The starting design was a 117-residue nanobody set against a type-4 uracil-DNA glycosylase from Chloroflexota, an enzyme that removes uracil from DNA. It sat over the target's N-terminus, first helix and nearby loops. Its binding effects and structures, like all those below, are computed estimates that only experiments could confirm.

Target sequence: MFELQNIRTQIEKCTLCQIHSSKNKTVPGEGNLTPEIMIIGEAPGKNEDLQGKPFVGAAGKILDQLLSSIKLSRDQVFITNMIKCRPPNNRDPLDQEIDNCANFLNEQIHFLKPKMIVTLGRYSFSKFLPDRLISHDRGKLFKWKNVFIYPVYHPAAALRNSSIKIKLEEDFLGIIKSLKKIKSNPNTKQKNKYKENEQLSSL

Starting nanobody: QVQLVESGGGLVQAGDSLRLSCAASGRTSSLQAMGWFRQAPGKERERVASIYLKSDRTDYADSVKGRFTISRDNAKRTLYLQMNTLKPEDTAVYYCAALKNIYTVYWGQGTQVTVSS

Structure prediction before any mutation:
């Protein structure tokens, strides 16, 4: 738990990739330090870069509405991204940038010990389960190492598409049911094409 | 704002026990964890024990496992460290710490523990 503050300090000092030179603030994450649910997006946007906090822009408002719809608040979950710095002009992160940041995410998962990870968007889902498609697998549970993955669309996609917003609302309603299932049947069988013990550095 | 005040330090002989207390005041409802750290002369501050306030899960440094016990009293807003079978190498300033989030840690002023052989 206190190790999470050390990881935050390391993130703030990190110069491993080119994004360091263009960012304003790092965005290590925020929330409950003993979470049952950890939420992982893709990368910080403009507002996140300025404030140093995850999901504080328009997509963040949608995330807050979705959490509220299942009677959760930000202080009951831990929220972060695969990478901790905003790419220039909000471009997609390069594979090397994701790999350079992956150790921070691995360490955060290790010390937070969530029961379930909700991945927001295709890029975050594919880093845990690369052979799966978010359009087919959203709202379903998959086992990855000692934690379960629950993929949903990225809230930013709902800003432009009401069909995606409806699917996100449906999938969020399924989160609490899935968490109860995990807690009552911790050995829930899942077919997982991803090899066990692969490092998150492939993210 | 959170304030932390340690007490219970002192001079003891090897094999003795001490109980440290840390009284927390201020906005303590937002705290997520508390712990004990120590710093011996010429050494870096190290974690001794910690407790998650929402689950009561505890963690200990290997050097103190089986000898030290962290506990708390929520009604009194007090953290304890029971230190048994003290050794000269346990000599340090002991600090109470409280974790609000990954950015904010509150520290007490410290209390001296001295263990003579």
């Amino acid at each position: 738990m206190f190790e999470l503050q050390n990881i935050r300090t390391q993130i703030e000092k990190c110069t491993l990739c080119q994004i360091h030179s263009s960012k304003n603030k790092t965005v290590p994450g925020e929330g409950n330090l003993t979470p049952e649910i950890m939420i992982i997006g893709e990368a910080p946007g403009k507002n996140e870069d300025l404030q140093g906090k995850p999901f504080v822009g328009a997509a963040g408002k949608i995330l807050d509405q979705l959490l509220s719809s299942i009677k959760l608040s930000r202080d009951q979950v831990f929220i972060t991204n695969m990478i901790k710095c905003r790419p220039p002009n909000n471009r997609d992160p390069l594979d090397q940038e994701i790999d350079n940041c992956a150790n921070f995410l691995n360490e955060q998962i290790h010390f937070l010990k969530p029961k379930m990870i909700v991945t927001l968007g295709r890029y975050s889902f594919s880093k845990f389960l690369p052979d799966r498609l978010i359009s087919h697998d959203r709202g379903k549970l998959f086992k990855w190492k000692n934690v379960f993955i629950y993929p949903v669309y990225h809230p930013a996609a709902a800003l432009r598409n009401s069909s995606i917003k409806i699917k996100l609302e449906e999938d969020f309603l399924g989160i609490i049911k899935s968490l109860k299932k995990i807690k009552s049947n911790p050995n829930t069988k899942q077919k997982n094409k991803y090899k066990e013990n692969e490092q998150l550095s492939s993210l | 704002q959170v304030q932390l005040v340690e007490s219970g330090g002192g001079l003891v002989q090897a094999g003795d026990s001490l109980r440290l207390s840390c009284a927390a005041s201020g906005r303590t409802s937002s705290l997520q964890a508390m712990g004990w750290f120590r710093q011996a002369p010429g050494k870096e501050r190290e974690r001794v024990a910690s407790i998650y306030l929402k689950s009561d899960r505890t963690d200990y440094a290997d050097s103190v496992k089986g000898r030290f016990t962290i506990s708390r009293d929520n009604a009194k807003r007090t953290l304890y460290l029971q230190m048994n079978t003290l050794k000269p190498e346990d000599t340090a300033v002991y600090y109470c710490a409280a974790l609000k989030n990954i950015y904010t840690v509150y520290w007490g002023q410290g209390t001296q523990v001295t263990v003579s052989s």

Numbering runs sequentially along each chain and follows no antibody scheme. The binder's CDR1, CDR2, CDR3 and framework Phe37 gathered around target Met1 and Phe2. CDR1 also met the target loop from Gly31 to Leu33, while CDR3 lay along the helix bearing Leu4, Gln5 and Arg8. This design was the first lead, and every replacement was made in the binder.

The first candidate was Arg57Tyr + Leu99Ile. Arg57 in CDR2 had rested against target Lys113, and Leu99 in CDR3 against Met1, Phe2 and Leu33. Versus the current lead, it was predicted to bind about equally well, and the lead stayed. Tyr57 found no lasting partner, while Ile99 kept leucine's contacts, suggesting that either branched hydrocarbon suited this nonpolar patch.

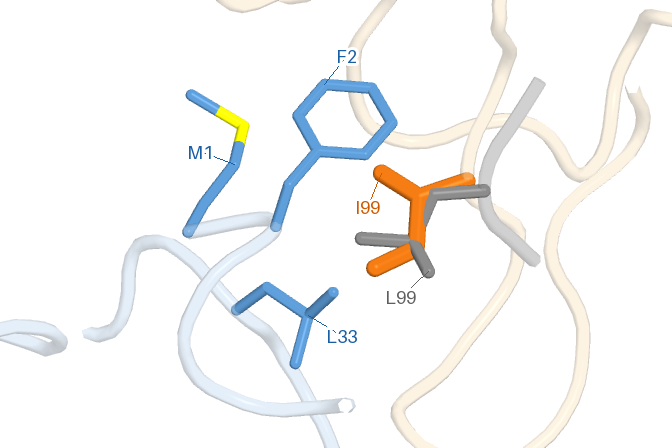
Leu99Ile beside target Met1, Phe2 and Leu33, with the old side chain gray, the new one orange and target residues blue. Only one of the repeated predictions is pictured each time, with dashes for its possible hydrogen bonds; the discussion ignores those that don't recur across predictions.

Leu99Val + Tyr103Arg changed the same leucine along with CDR3's Tyr103, which had leaned on target Arg8 and Pro28 and hydrogen-bonded to the Gly52 backbone. With these replacements, the modelled complex held about as before, and neither was kept. Val99 reached only Phe2. Arg103 retained the Pro28 and Gly52 contacts, adding a salt bridge to Glu12 and a hydrogen bond to the Thr26 backbone. These gains may have offset thinner packing around Met1.

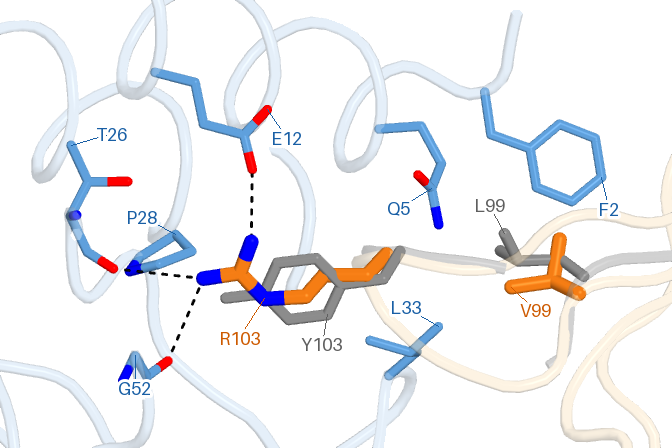
Leu99Val + Tyr103Arg with target Phe2, Glu12, Thr26, Pro28, Leu33 and Gly52.

Asn101Ser altered a CDR3 residue that had only grazed target Leu33. The predicted result was rough parity in affinity, leaving the lead in place. Serine was just as peripheral, so this side chain probably mattered little, although neighboring Ile102 picked up target Gly29 and Phe78.

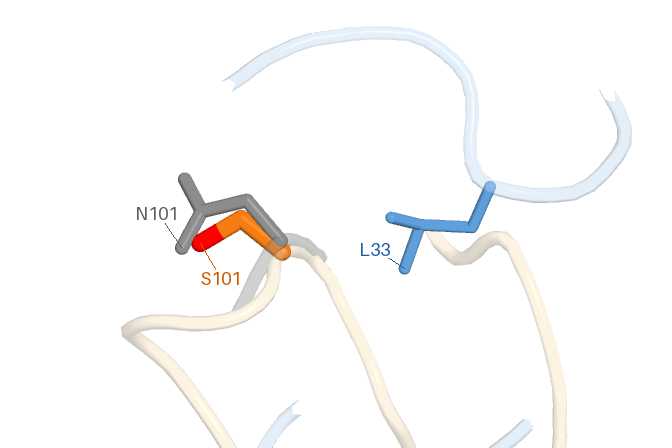
Asn101Ser near target Leu33.

Tyr103Asn removed the ring that had lain against target Arg8 and Pro28 and reached Gly52. It was predicted to bind worse than the current lead and was dropped. No reliable pose emerged, but asparagine was plausibly too short to cover the surface that tyrosine or arginine could span.

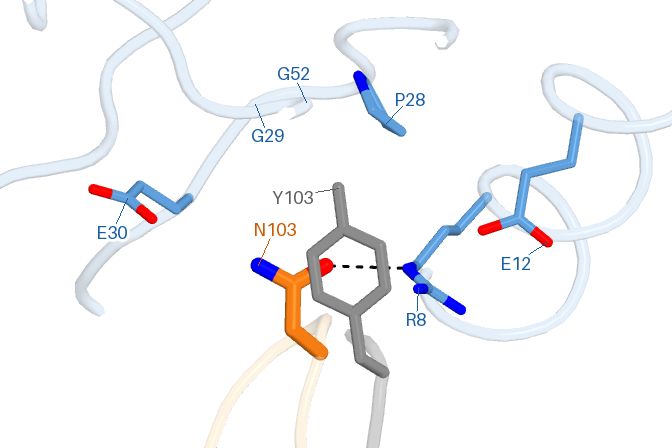
Tyr103Asn with target Arg8, Glu12, Pro28 and Gly52.

Leu99Gly + Tyr103Ser changed both the CDR3 contact with target Met1, Phe2 and Leu33 and the one with Arg8, Pro28 and Gly52. Owing to this pair, the computed complex weakened greatly, and the lead stood. Its placement was uncertain. Stripping two large side chains probably cost much buried surface, and glycine may have loosened the loop.

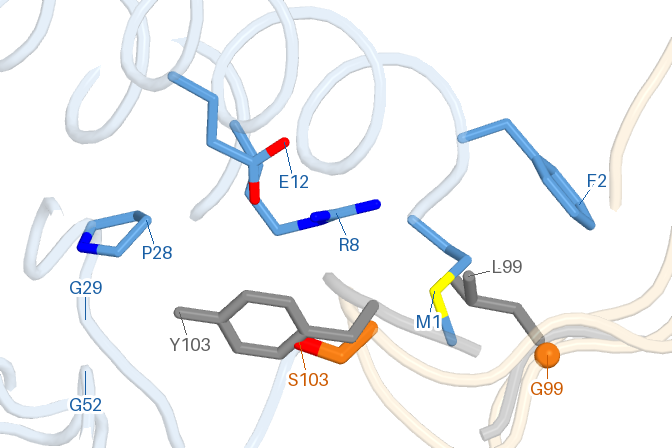
Leu99Gly + Tyr103Ser with target Met1, Phe2, Arg8, Pro28 and Gly52.

Gln32Lys + Ala33Leu lay in CDR1. Gln32 had hydrogen-bonded to the backbone of target Gly31 and Leu33 and touched Asn32 and Leu33, while Ala33 had met Met1. The candidate brought a large predicted loss of affinity and was discarded. It had no dependable pose. Lysine may have failed to reproduce the amide's hydrogen bonds, or leucine may have crowded Met1.

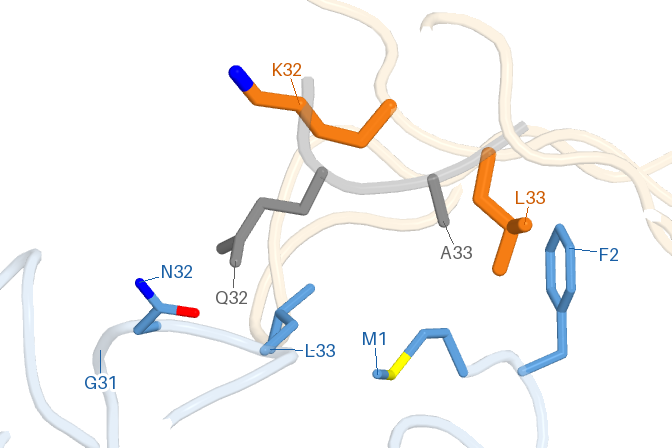
Gln32Lys + Ala33Leu with target Met1, Phe2, Gly31, Asn32 and Leu33.

Ala97Phe + Ala98Val enlarged two residues at the base of CDR3, where Ala97 had touched target Phe2 and Ala98 had barely reached it. Compared with the current lead, predicted binding was far worse, so both alanines stayed. The binder could not be placed with confidence, but the added bulk may have filled the space that Phe2 needed.

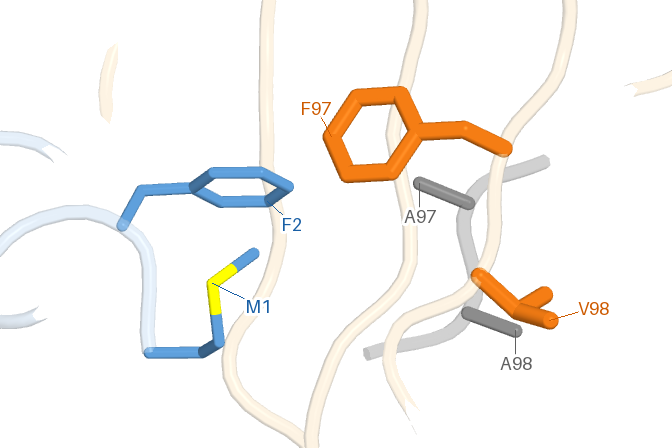
Ala97Phe + Ala98Val beside target Met1 and Phe2.

Ile51Gln replaced a CDR2 residue that had just brushed target Met1. The complex was computed to remain about as stable, and the lead was unchanged. Gln51 made no persistent contact, consistent with a position that contributed little to the interface.

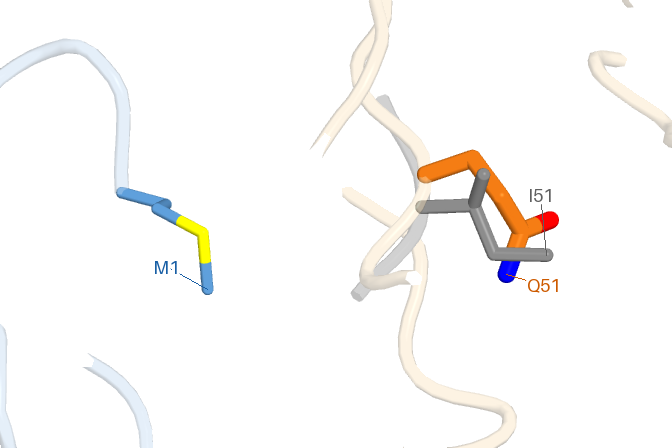
Ile51Gln near target Met1.

Tyr103Asn + Val105Asp changed the tyrosine over target Arg8 and Pro28 together with the CDR3 valine that had rested on Gln5. A loss of affinity was predicted, and the pair was set aside. The pose was unresolved. Since Tyr103Asn alone had fared similarly, little could be concluded about the aspartate.

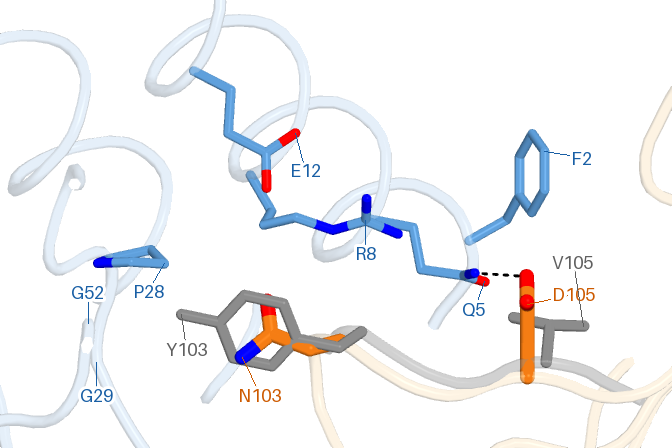
Tyr103Asn + Val105Asp with target Phe2, Gln5, Arg8, Pro28 and Gly52.

Ile102Gln altered the CDR3 residue that had nestled against target Leu4, Arg8 and Pro28, its backbone hydrogen-bonded to Arg8. This candidate was expected to bind far worse than the current lead and was not kept. No trustworthy pose was obtained. A polar amide was probably costly to bury where a hydrocarbon had fitted.

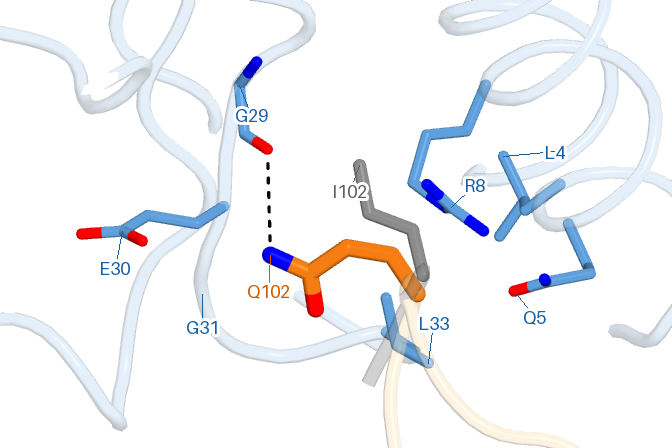
Ile102Gln with target Leu4, Gln5, Arg8, Gly29 and Leu33.

Ser50Glu + Lys54Arg lay in CDR2, where Ser50 had contacted target Met1 and Phe2 and Lys54 had skimmed Asn32 and Thr34. Owing to the pair, the modelled complex strengthened, and this became the current lead. Glu50 kept serine's contacts despite approaching the like-charged target Glu3. Arg54 hydrogen-bonded to Asn32 and the Asp75 backbone, while binder Arg57 left Lys113. Arginine's broad hydrogen-bonding tip may have helped, but neither replacement was tested alone.

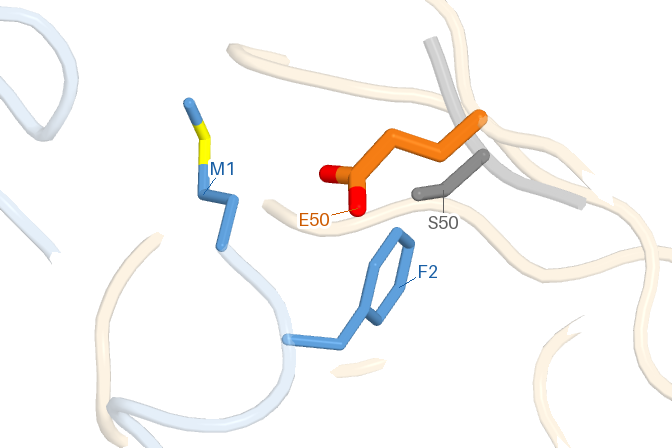
Ser50Glu beside target Met1 and Phe2.

Ile102Leu + Val105Ser followed on that background. Ile102 had touched target Leu4, Arg8, Pro28 and Leu33, and Val105 had touched Phe2 and Gln5. The result was a predicted affinity gain, and both were carried forward. Leu102 traded Pro28 for Gly29 and Phe78. Ser105 hydrogen-bonded to Gln5, as did the backbones of binder residues 101 and 102, although Tyr103 lost its bond to Gly52. Leucine's shape and the polar pairing with Gln5 could each have contributed.

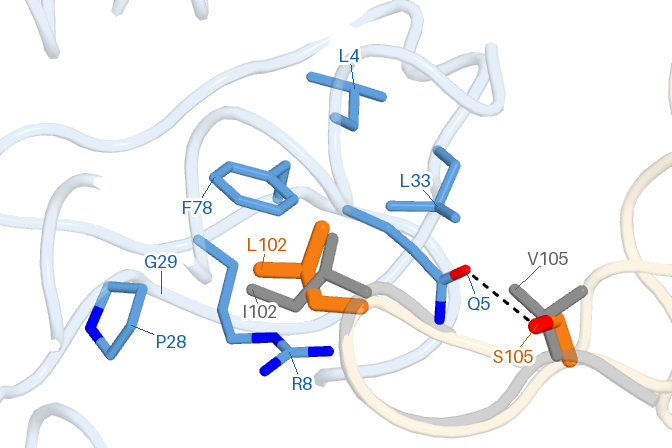
Ile102Leu + Val105Ser with target Leu4, Gln5, Arg8, Pro28, Gly29, Leu33 and Phe78.

Gly35Trp put a large ring at a CDR1 position that had scarcely touched target Phe2. Against the current lead, predicted binding was worse, and glycine stayed. Trp35 did pack against Met1 and Phe2, but binder Glu50 and Ala97 lost their hold on Phe2. The ring apparently displaced contacts worth more than those it made.

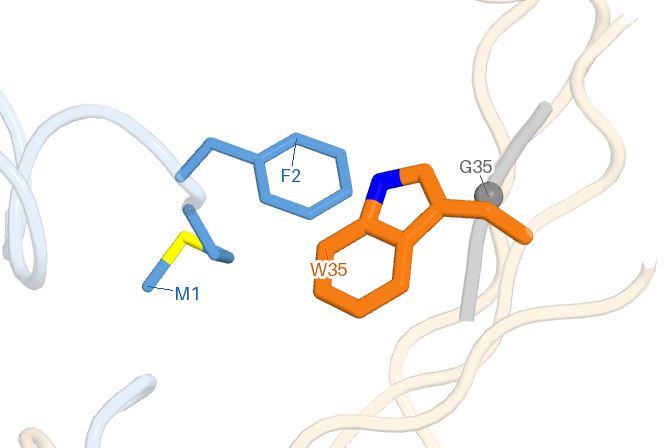
Gly35Trp beside target Met1 and Phe2.

Tyr103Asn was then tried in the updated lead, where the tyrosine still lay on target Arg8 and Pro28. The computed complex weakened, and tyrosine was retained. Asn103 hydrogen-bonded to Arg8, but that evidently did not make up for the ring's packing.

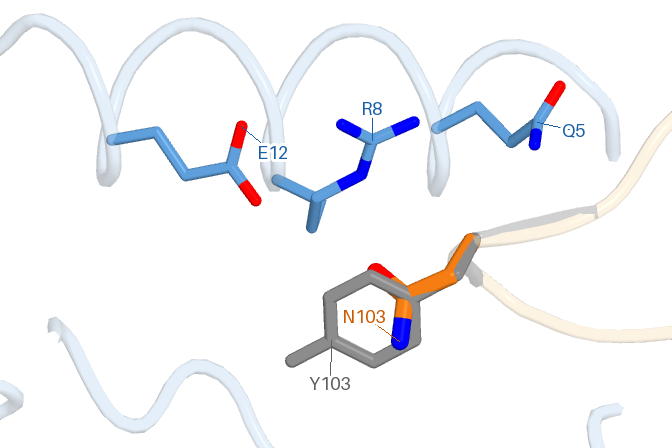
Tyr103Asn with target Gln5, Arg8 and Glu12, the old binder overlaid on the new pose.

Tyr52Gly removed a CDR2 side chain that had pressed against target Met1 and Thr34. It gave a large predicted gain in affinity and became the current lead. Gly52 hardly touched either residue, and binder Glu50 lost a hydrogen bond to the Phe2 backbone. However, binder Ser55 now hydrogen-bonded to Thr34, while Arg57 packed on Thr34 and bonded to the Leu112 backbone. The tyrosine had probably been propping CDR2 away from the target, and glycine's flexibility may also have helped the loop settle.

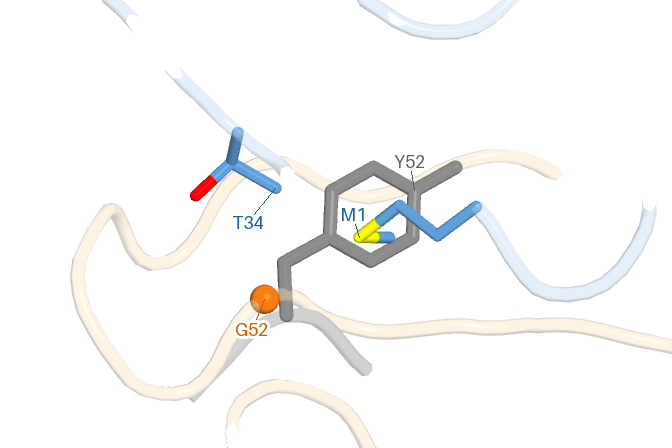
Tyr52Gly near target Met1 and Thr34.

Asp59Lys + Tyr103Glu changed a CDR2 residue with no stable target contact and the tyrosine, which now rested only on target Arg8. Versus the current lead, it was predicted to bind far worse and was rejected. Salt bridges formed from Lys59 and framework Arg47 to target Glu3, and from Glu103 to Arg8. Meanwhile Glu50 sat close to Glu3, and Ser55 lost its hydrogen bond to Thr34. Exposed salt bridges often repay little, and losing the ring probably hurt, but the contacts did not fully explain so large a drop.

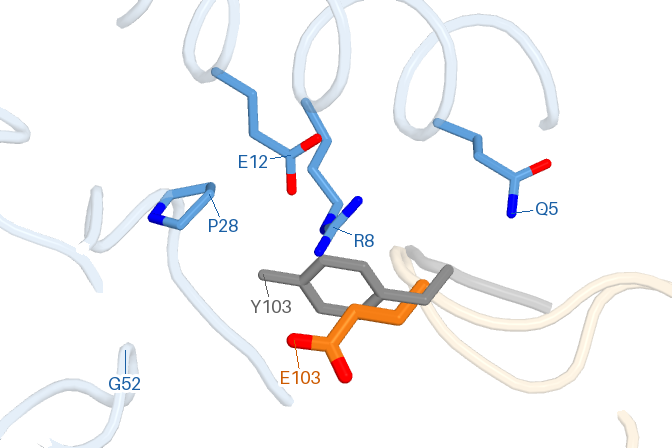
Tyr103Glu with target Gln5, Arg8, Glu12, Pro28 and Gly52.

The best design overall carried Ser50Glu + Tyr52Gly + Lys54Arg + Ile102Leu + Val105Ser. It had a confidently modelled interface and was predicted to bind far better than the start.

Final nanobody: QVQLVESGGGLVQAGDSLRLSCAASGRTSSLQAMGWFRQAPGKERERVAEIGLRSDRTDYADSVKGRFTISRDNAKRTLYLQMNTLKPEDTAVYYCAALKNLYTSYWGQGTQVTVSS

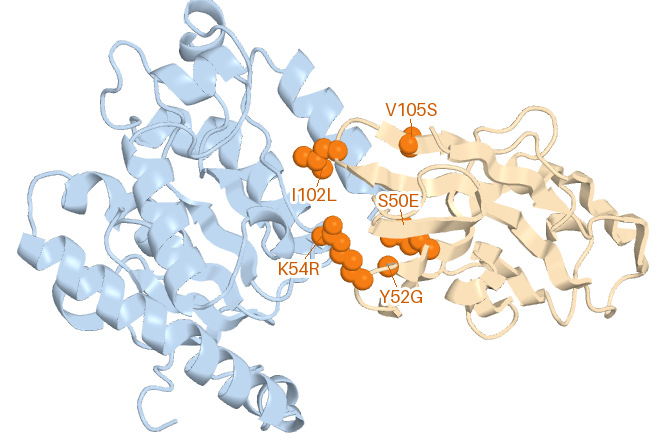
The whole final complex, with the target pale blue, the binder pale orange and side chains that differ from the start as orange spheres.

Against this target, the predictions favored a binder that cradled Met1 and Phe2 without crowding them. Binder Phe37, Glu50 and a branched hydrophobic residue at 99 lined that cradle, with small residues at 33, 35 and 97. Along the target helix, they favored a hydrophobic residue at 102 against Leu4, Leu33 and Phe78, a large side chain such as tyrosine at 103 by Arg8, and, as part of a pair, serine at 105 bonding to Gln5. On the loop side, they favored keeping Gln32 against the target backbone and placing glycine at 52, which appeared to let Arg54, Ser55 and Arg57 lie along Asp75, Thr34 and Leu112. They disfavored extra bulk around Phe2, glutamine at 102 and short polar residues at 103, and new salt bridges were no guarantee of better predicted binding.